The site on FlgN, a flagellar biosynthesis protein from Fodinibius, poses a problem of mixed chemistry. Its helices present aliphatic, methionine and aromatic side chains interspersed with charged and amide groups. A binder must cover the nonpolar surface without stranding polar groups away from water or a partner.

The target sequence is: MESKKAFTEFGKIIDRLGRLSDDLIEVIDKQIEAVVSSSGEDIEQYVEEYTHLRGVFKEQEHKFIDHLQTMLNNAGISSVEIRLESLKKAYPEKVNTISDWQAKLESQMETLKARHQKLNNLLEFAVEKNMQLMYSIYSLHNKKNTRYSAGGSKEEISSGIALNKEA

The starting design, a 76-residue minibinder, is: MSADSLFDAVDYDSSLSEEELKEKFELLGQLLEELGIDVEEFEEIAEEAFEDGDITPQERLKIVAKAFRLAYRASR

The two are predicted to dock like this:
């Protein structure tokens, strides 16, 4: 009876983690779209949204770990690492339920990781786009005030910048 | 898999080194300054992001966003 209640509550925690994971992925997708369209305002909005959701997810993560640890302790299992596999050993009659939970969480985390990888790949590109835009603007401003080095390379623009800074 | 490591994906790290990113963001700040743009807010965001020693993907994104807004404003 206490075990049944504990498993019901654990299932609710896992469902909430899944929903929060989906919400985080959705925000990352909005961030990716905003980066592609170079919308700094949208990016800032979705960073704030992500930060909020991350905090809510962290609270739910703590509940998951605490609840799992409590269930293992009540089953007489002491371990350095807290594992869902250990719960399967303690409750053989619940192995299918626990396995389904584990597969769901692992799949959701794998999807979240892939979205972060996609976002991170775009961040390097976005930094380079910013630099290219700024070099273009810098070239226009310097036409009227200083002689340009031939070439227009990154080194040529850096040389122009260094002369301005050192002078 | 331990419970602690199950959620590592939530804070997934980037492929760029932190020092390489810092150099790029410093260059962005220098270019904005050369354009006559007030960089105080950009520099505050960047400094706060690197203060803890690890810059998260969200902090990187915030810095990038500010640079976009400032550069775009200057291009008009």
């Amino acid at each position: 009876m206490e075990s049944k209640k504990a498993f019901t509550e654990f299932g609710k925690i896992i469902d909430r983690l899944g929903r929060l994971s989906d919400d985080l992925i959705e925000v990352i997708d909005k961030q990716i779209e905003a980066v592609v369209s170079s919308s700094g305002e949208d990016i800032e909005q979705y960073v704030e949204e992500y930060t909020h959701l991350r905090g809510v997810f962290k609270e739910q993560e703590h509940k998951f770990i605490d609840h799992l640890q409590t269930m293992l302790n009540n089953a007489g299992i002491s371990s350095v690492e807290i594992r869902l596999e250990s719960l399967k050993k303690a409750y053989p009659e619940k192995v299918n339920t626990i396995s389904d939970w584990q597969a769901k969480l692992e799949s959701q985390m794998e999807t979240l990781k892939a979205r972060h990888q996609k976002l991170n790949n775009l961040l390097e590109f976005a930094v380079e786009k910013n630099m290219q835009l700024m070099y273009s603007i810098y070239s226009l401003h310097n036409k009227k005030n200083t002689r340009y080095s031939a070439g227009g390379s990154k080194e040529e623009i850096s040389s122009g910048i260094a002369l301005n800074k050192e002078a | 898999m331990s419970a602690d490591s199950l959620f590592d994906a939530v804070d997934y790290d980037s492929s760029l080194s932190e020092e390489e990113l810092k150099e790029k963001f410093e260059l962005l700040g220098q270019l904005l300054e050369e354009l006559g743009i007030d960089v105080e807010e950009f520099e505050e965001i960047a400094e706060e992001a690197f203060e803890d020693g690890d810059i998260t993907p969200q902090e990187r994104l915030k810095i990038v966003a500010k640079a976009f807004r400032l550069a775009y404003r200057a291009s008009r």

The binder engages the target through its N-terminal loop and its first and third helices. Each mutant is made from the working design, the best so far, and compared with it. All structures and effects on binding described here are computed predictions, not laboratory measurements.

## Mutant 1: L35F and L61I

This pair is predicted to be deleterious. Binder Leu35, in helix 1, originally touches target Met134, Ile137 and Tyr138, while Leu61, in helix 3, nestles among target Gln31, Ile43, Val47, Leu119 and Leu123. The mutant has no reliable pose, so either the added ring or the shifted branch point could be responsible.

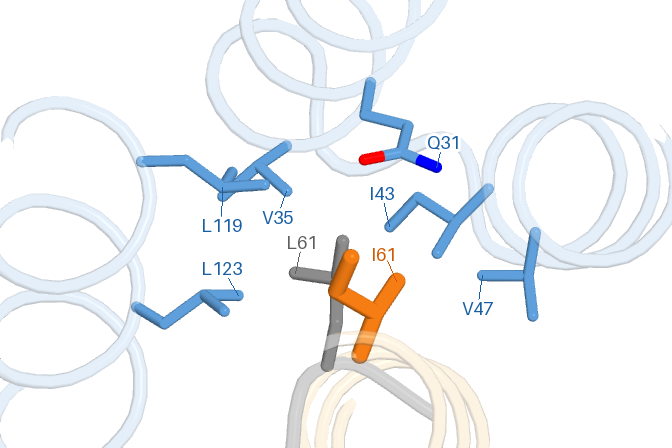
L61I among target Gln31, Ile43, Val47, Leu119 and Leu123, with the old side chain gray, the new one orange and target residues blue. Throughout, dashed lines are the polar contacts of just the one model drawn; the description keeps to bonds found in a majority of the models.

## Mutant 2: L6M and A71L

Together, L6M and A71L score above the starting design. In the binder's loop, Met6 retains target Phe64 and Leu105 and exchanges Glu106 for Leu84. In helix 3, Leu71 keeps alanine's contacts with target Leu133 and Met134 and extends to Asn130 and Ile137. Covering more nonpolar surface plausibly helps, although the two contributions cannot be separated. Both substitutions enter the working design.

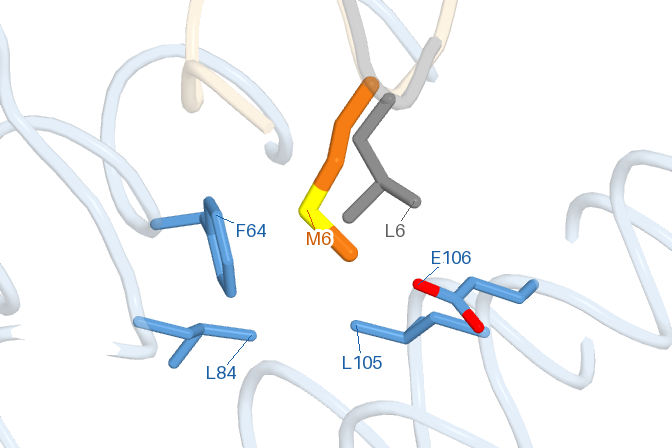
L6M beside target Phe64, Leu84, Leu105 and Glu106.

## Mutant 3: L61I and V64A

The mutant is expected to reduce affinity sharply. Binder Leu61 and Val64, a turn apart in helix 3, both meet target Leu123, and no dependable pose survives their replacement. Reshaping one side chain while shortening its neighbor may loosen a shared hydrophobic cluster.

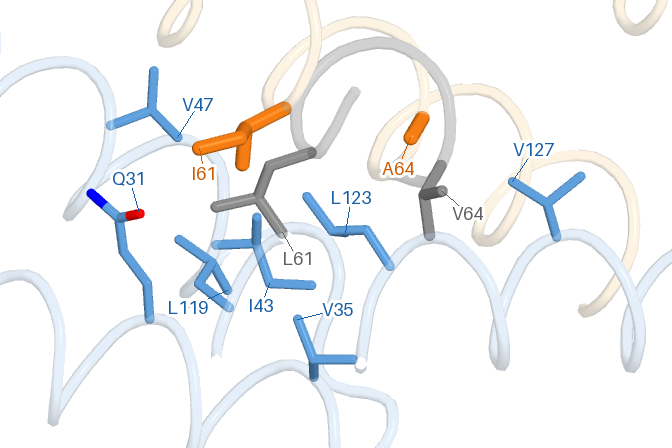
L61I and V64A near target Ile43, Val47, Leu123 and Val127.

## Mutant 4: F7P and L32K

These substitutions score far below the working design. The binder's loop residue Phe7 lies among target Leu17, Phe57, Glu61, Phe64, Leu105 and Met109, and Leu32 in helix 1 touches target Met134. The mutant cannot be placed with confidence. Proline restricts the backbone and lysine brings charge to a nonpolar contact, and either could be costly.

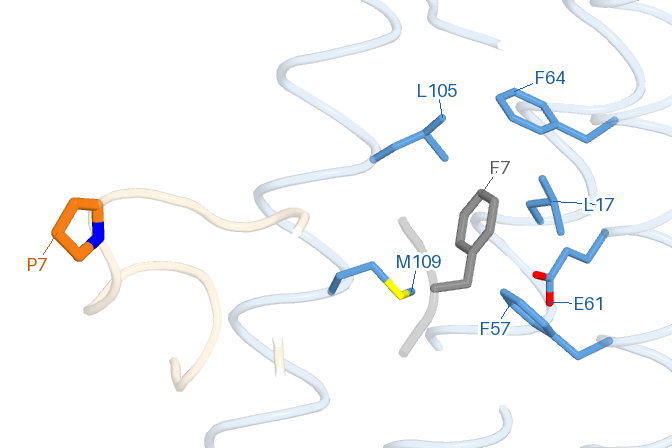
F7P overlaid on the earlier pose, with target Leu17, Phe57, Phe64 and Met109.

## Mutant 5: L35F and R69D

The predicted effect is deleterious. In binder helix 1, Phe35 keeps target Met134 and Tyr138 but loses leucine's contact with His141. In helix 3, Arg69 touches target Gly40 and forms a salt bridge with Glu44, whereas Asp69 finds no lasting partner. Placing a carboxylate near a glutamate is a likely liability, though Phe35 may share the blame.

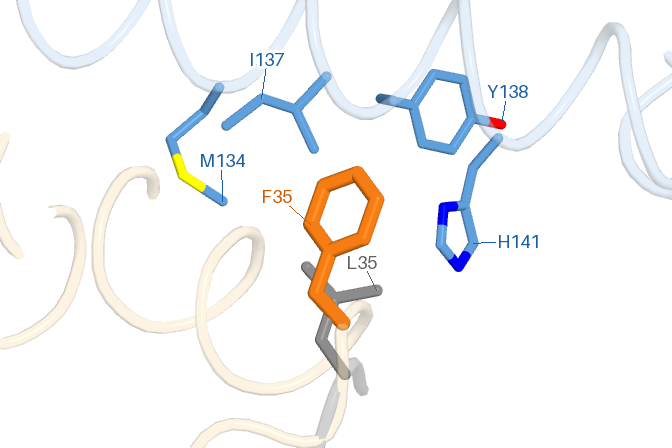
L35F beside target Met134, Ile137, Tyr138 and His141.

## Mutant 6: F7V and L27R

This combination is predicted to be beneficial. Binder Val7 gives up most of phenylalanine's surroundings, keeping target Phe57 and adding Arg54. The loop rearranges, bringing binder Met1 to target Met109, Met6 to Phe57, and Ser15 into a hydrogen bond with Glu124. In helix 1, Arg27 touches target Met131 as leucine did, presumably through its aliphatic stem. The new loop arrangement may account for the gain, but neither substitution is tested alone. Both are carried forward.

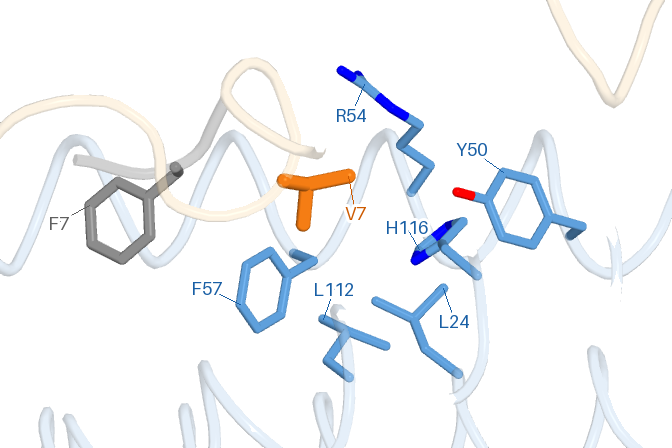
F7V with the old binder overlaid on the new pose, near target Tyr50, Arg54 and Phe57.

## Mutant 7: F68Y

F68Y is expected to reduce affinity. Phe68, in binder helix 3, fits among target Ser38, Ile43, Lys129, Asn130 and Leu133, and tyrosine retains only Ser38 and Ile43. The added hydroxyl makes no evident hydrogen bond to the target, which suggests that it crowds the site or sheds water without compensation.

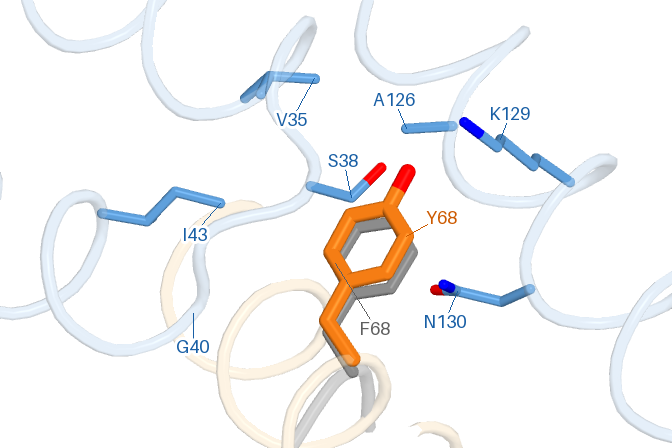
F68Y among target Ser38, Ile43, Lys129 and Asn130.

## Mutant 8: D13Q

This substitution is predicted to be neutral and is not retained. The binder's loop residue Asp13 only grazes target Asn120 and Asn121, and glutamine similarly brushes Gln117 and Asn120. At so peripheral a position, charge and length seem to matter little.

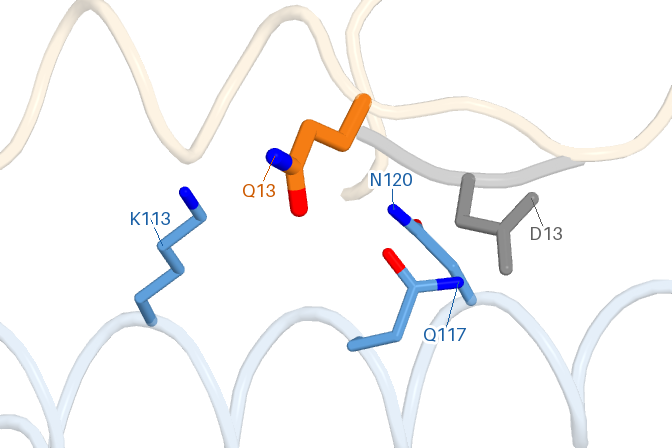
D13Q with the old binder overlaid on the new pose, near target Lys113, Gln117 and Asn120.

## Mutant 9: L16E and L61I

The pair scores far below the working design. Binder Leu16, in the loop, rests against target Glu124, so a glutamate there could be repelled. Isoleucine may also fit poorly where Leu61 meets target Ile43, Val47, Leu119 and Leu123. As with the earlier mutants carrying L61I, no trustworthy pose emerges, which casts suspicion on that substitution without isolating it.

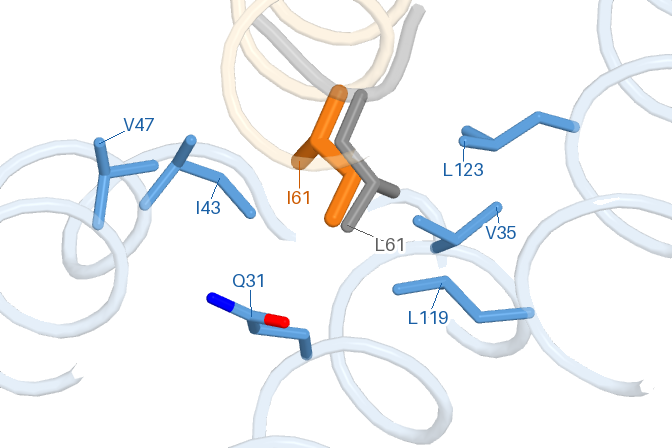
L61I facing target Gln31, Ile43, Val47, Leu119 and Leu123.

## Mutant 10: S5T and F25W

The mutant scores level with the working design, which stays unchanged. In the binder's loop, Thr5 loses serine's hydrogen bond to target Glu61 and just skims Met109. In helix 1, Trp25 touches target Val127 as phenylalanine does, and Arg27 gains a hydrogen bond to target Tyr135. The changes may each be minor, or may cancel.

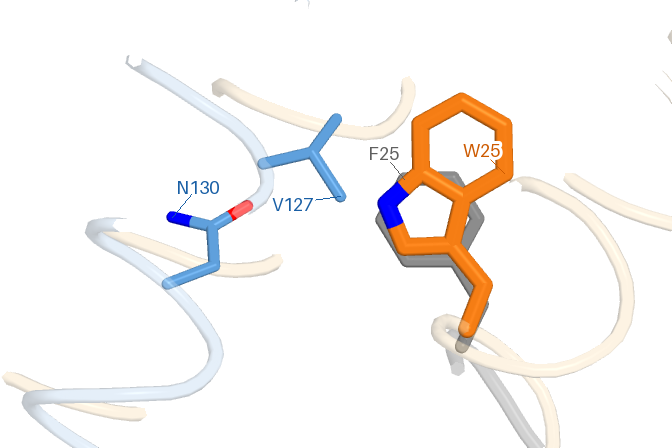
F25W beside target Val127 and Asn130.

## Mutant 11: D13N and Q58E

Here the prediction is strongly deleterious. Gln58, in binder helix 3, hydrogen-bonds to target Gln31 and lies against Tyr50. Glu58 abandons both for a contact with Val47 and a salt bridge with Arg54, while the loop's Asn13 gains a backbone hydrogen bond to target Asn120. New polar interactions therefore do not guarantee improvement. Since position 13 tolerates glutamine, Q58E is the likelier cause, perhaps because a carboxylate is harder to desolvate than an amide.

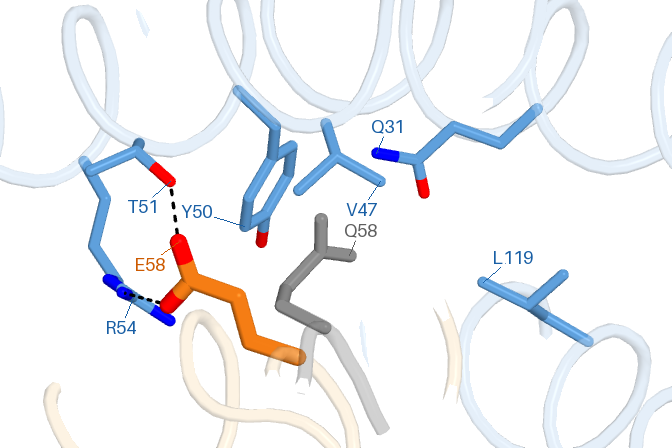
Q58E among target Gln31, Val47, Tyr50 and Arg54.

## Mutant 12: M6R and Q58V

M6R with Q58V is expected to reduce affinity. The binder's loop residue Met6 lies against target Phe57 and Met109, but arginine scarcely reaches Met109. In helix 3, Val58 keeps target Tyr50 but cannot hydrogen-bond to Gln31, and the overall pose shifts. Charge at a nonpolar patch and the missing amide are both plausible causes.

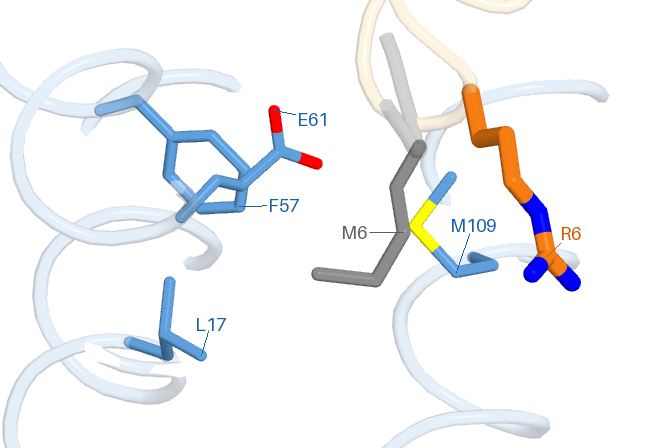
M6R near target Leu17, Phe57, Glu61 and Met109.

## Mutant 13: F25L and L31T

These helix 1 substitutions score below the working design. Binder Leu25 fails to hold phenylalanine's contact with target Val127. Thr31 keeps target Met134 and Tyr138 but loses Tyr135, and neighboring binder Leu32 leaves Met134. Smaller side chains probably cover this hydrophobic face less completely.

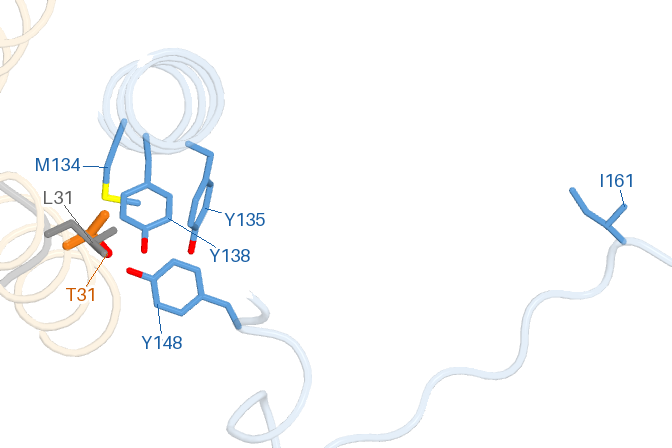
L31T beside target Met134, Tyr135 and Tyr138.

## Mutant 14: D13G and E34L

The model rates this pair as deleterious. In binder helix 1, Glu34 hydrogen-bonds to target Tyr138, whereas leucine touches Leu163 instead, and binder Leu31 also loses Tyr138. The loop's Gly13 gains a backbone hydrogen bond to target Asn120. The cost may come from a weaker hold on the tyrosine or from glycine's added flexibility.

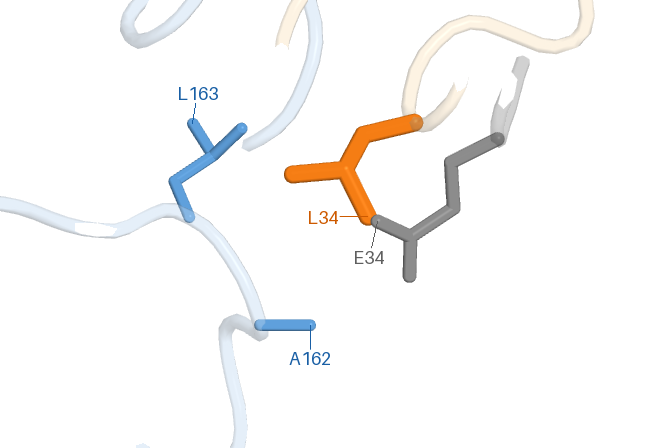
E34L with the old binder overlaid on the new pose, near target Ala162 and Leu163.

## Mutant 15: L35I

L35I is expected to enhance affinity and joins the working design. In binder helix 1, isoleucine meets target Tyr138 and His141 just as leucine does, while the distant binder Met6 moves from target Phe57 to Phe64. The contacts do not explain the gain, although branching nearer the backbone may suit these rings better.

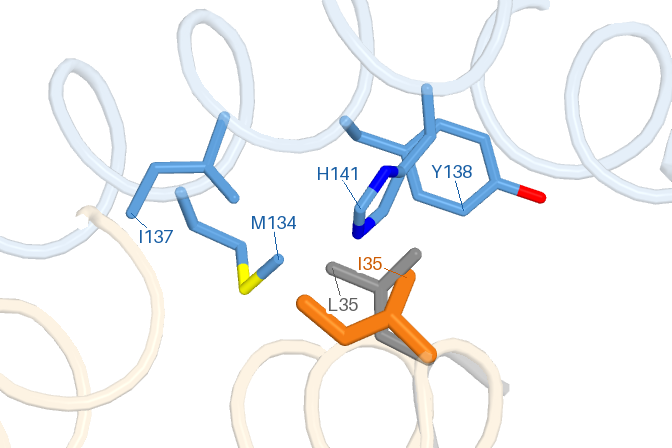
L35I beside target Met134, Ile137, Tyr138 and His141.

## Mutant 16: K24I and Q58N

The double mutant scores below the working design. In binder helix 1, Ile24 preserves lysine's contacts with target Val127 and Met131 but forfeits the salt bridge to Glu128. In helix 3, Asn58 keeps target Gln31 and Tyr50, adding a hydrogen bond to Thr51 and a contact with Val47. The lost charge pair is the more obvious explanation, but the shorter amide may also matter, since binder Val64 separates from target Ala126.

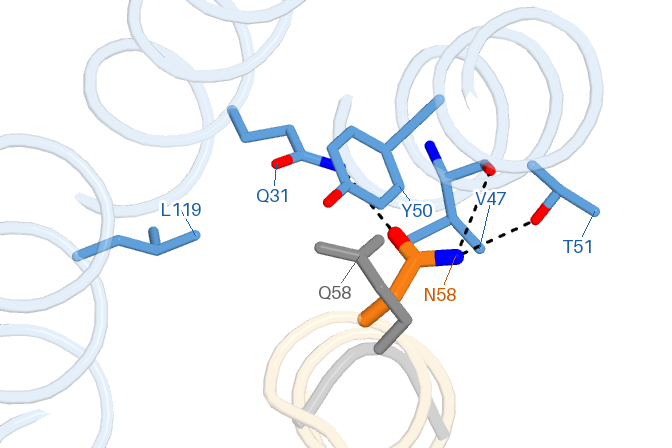
Q58N among target Gln31, Val47, Tyr50 and Thr51.

## Mutant 17: A74V

A74V is predicted to be deleterious. Near the end of binder helix 3, valine touches only target Ile137, as alanine does, while binder Val64 loses target Ala126 and Phe68 loses Leu133. Valine's bulk or lower helix propensity may unsettle the helix, outweighing the contacts gained in the loop.

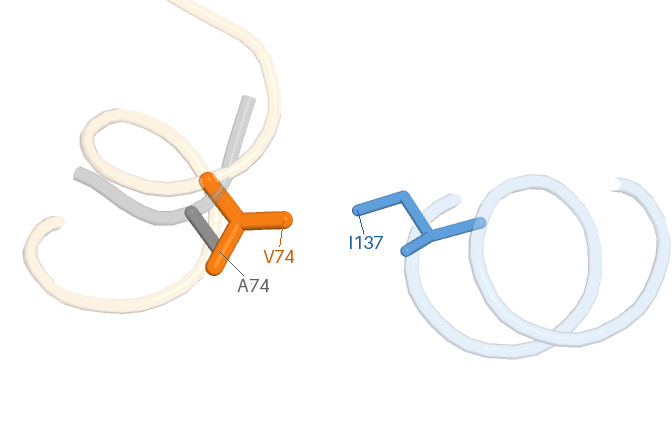
A74V against target Ile137.

## Mutant 18: V64G

A large loss of affinity is predicted for V64G. Val64, in binder helix 3, rests against target Ala126, and the glycine mutant yields no credible pose. Removing the side chain probably leaves a cavity and destabilizes the helix. Together with the mutant containing V64A, this suggests that the position needs nonpolar volume.

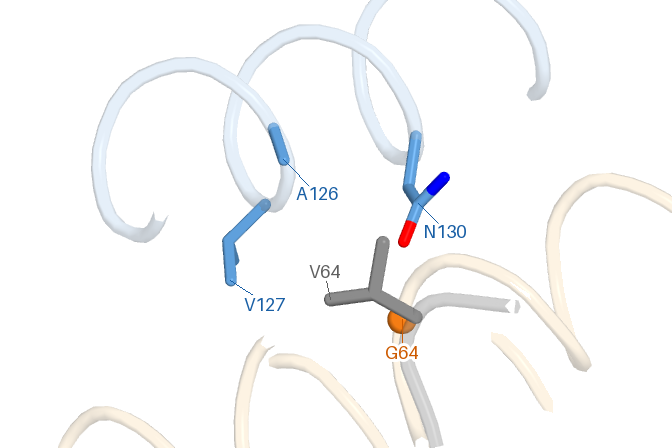
V64G overlaid on the earlier pose, with target Ala126, Val127 and Asn130.

## The final design

The best design is mutant 15, which carries L6M, F7V, L27R, L35I and A71L. It scores far above the starting design, and its interface is predicted with confidence.

Its sequence is: MSADSMVDAVDYDSSLSEEELKEKFERLGQLLEEIGIDVEEFEEIAEEAFEDGDITPQERLKIVAKAFRLLYRASR

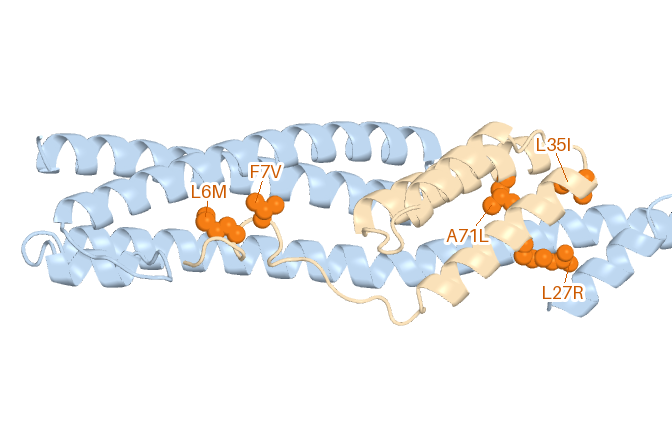
The final complex, with the target pale blue, the binder pale orange and side chains that differ from the start shown as orange spheres.

On binder helix 3, the predictions favor close-fitting nonpolar side chains: Leu61 among target Ile43, Val47, Leu119 and Leu123, Val64 against Ala126, Phe68 between Ile43 and Leu133, and Leu71 across Leu133, Met134 and Ile137. Position 74 does better as alanine than as valine.

On helix 1, they favor substantial hydrophobic residues at positions 25, 28, 31 and 32, covering target Val127, Met131, Met134 and Tyr135, with isoleucine at 35 against Tyr138 and His141. The loop does well with Met6 near target Phe64 and Met109 and a compact Val7 near Phe57, while position 13 accepts aspartate or glutamine.

The favored polar residues have matching partners: binder Gln58 with target Gln31, Glu34 with Tyr138, Lys24 with Glu128, and Arg69 with Glu44.

The clearest changes to avoid, each tested alone, are glycine at binder position 64, tyrosine at 68 and valine at 74. With less certainty, because they come in pairs, the predictions also disfavor isoleucine at 61, phenylalanine at 35, proline at 7, replacement of Gln58, positive charge at 6 or 32, and acidic residues facing the target's glutamates.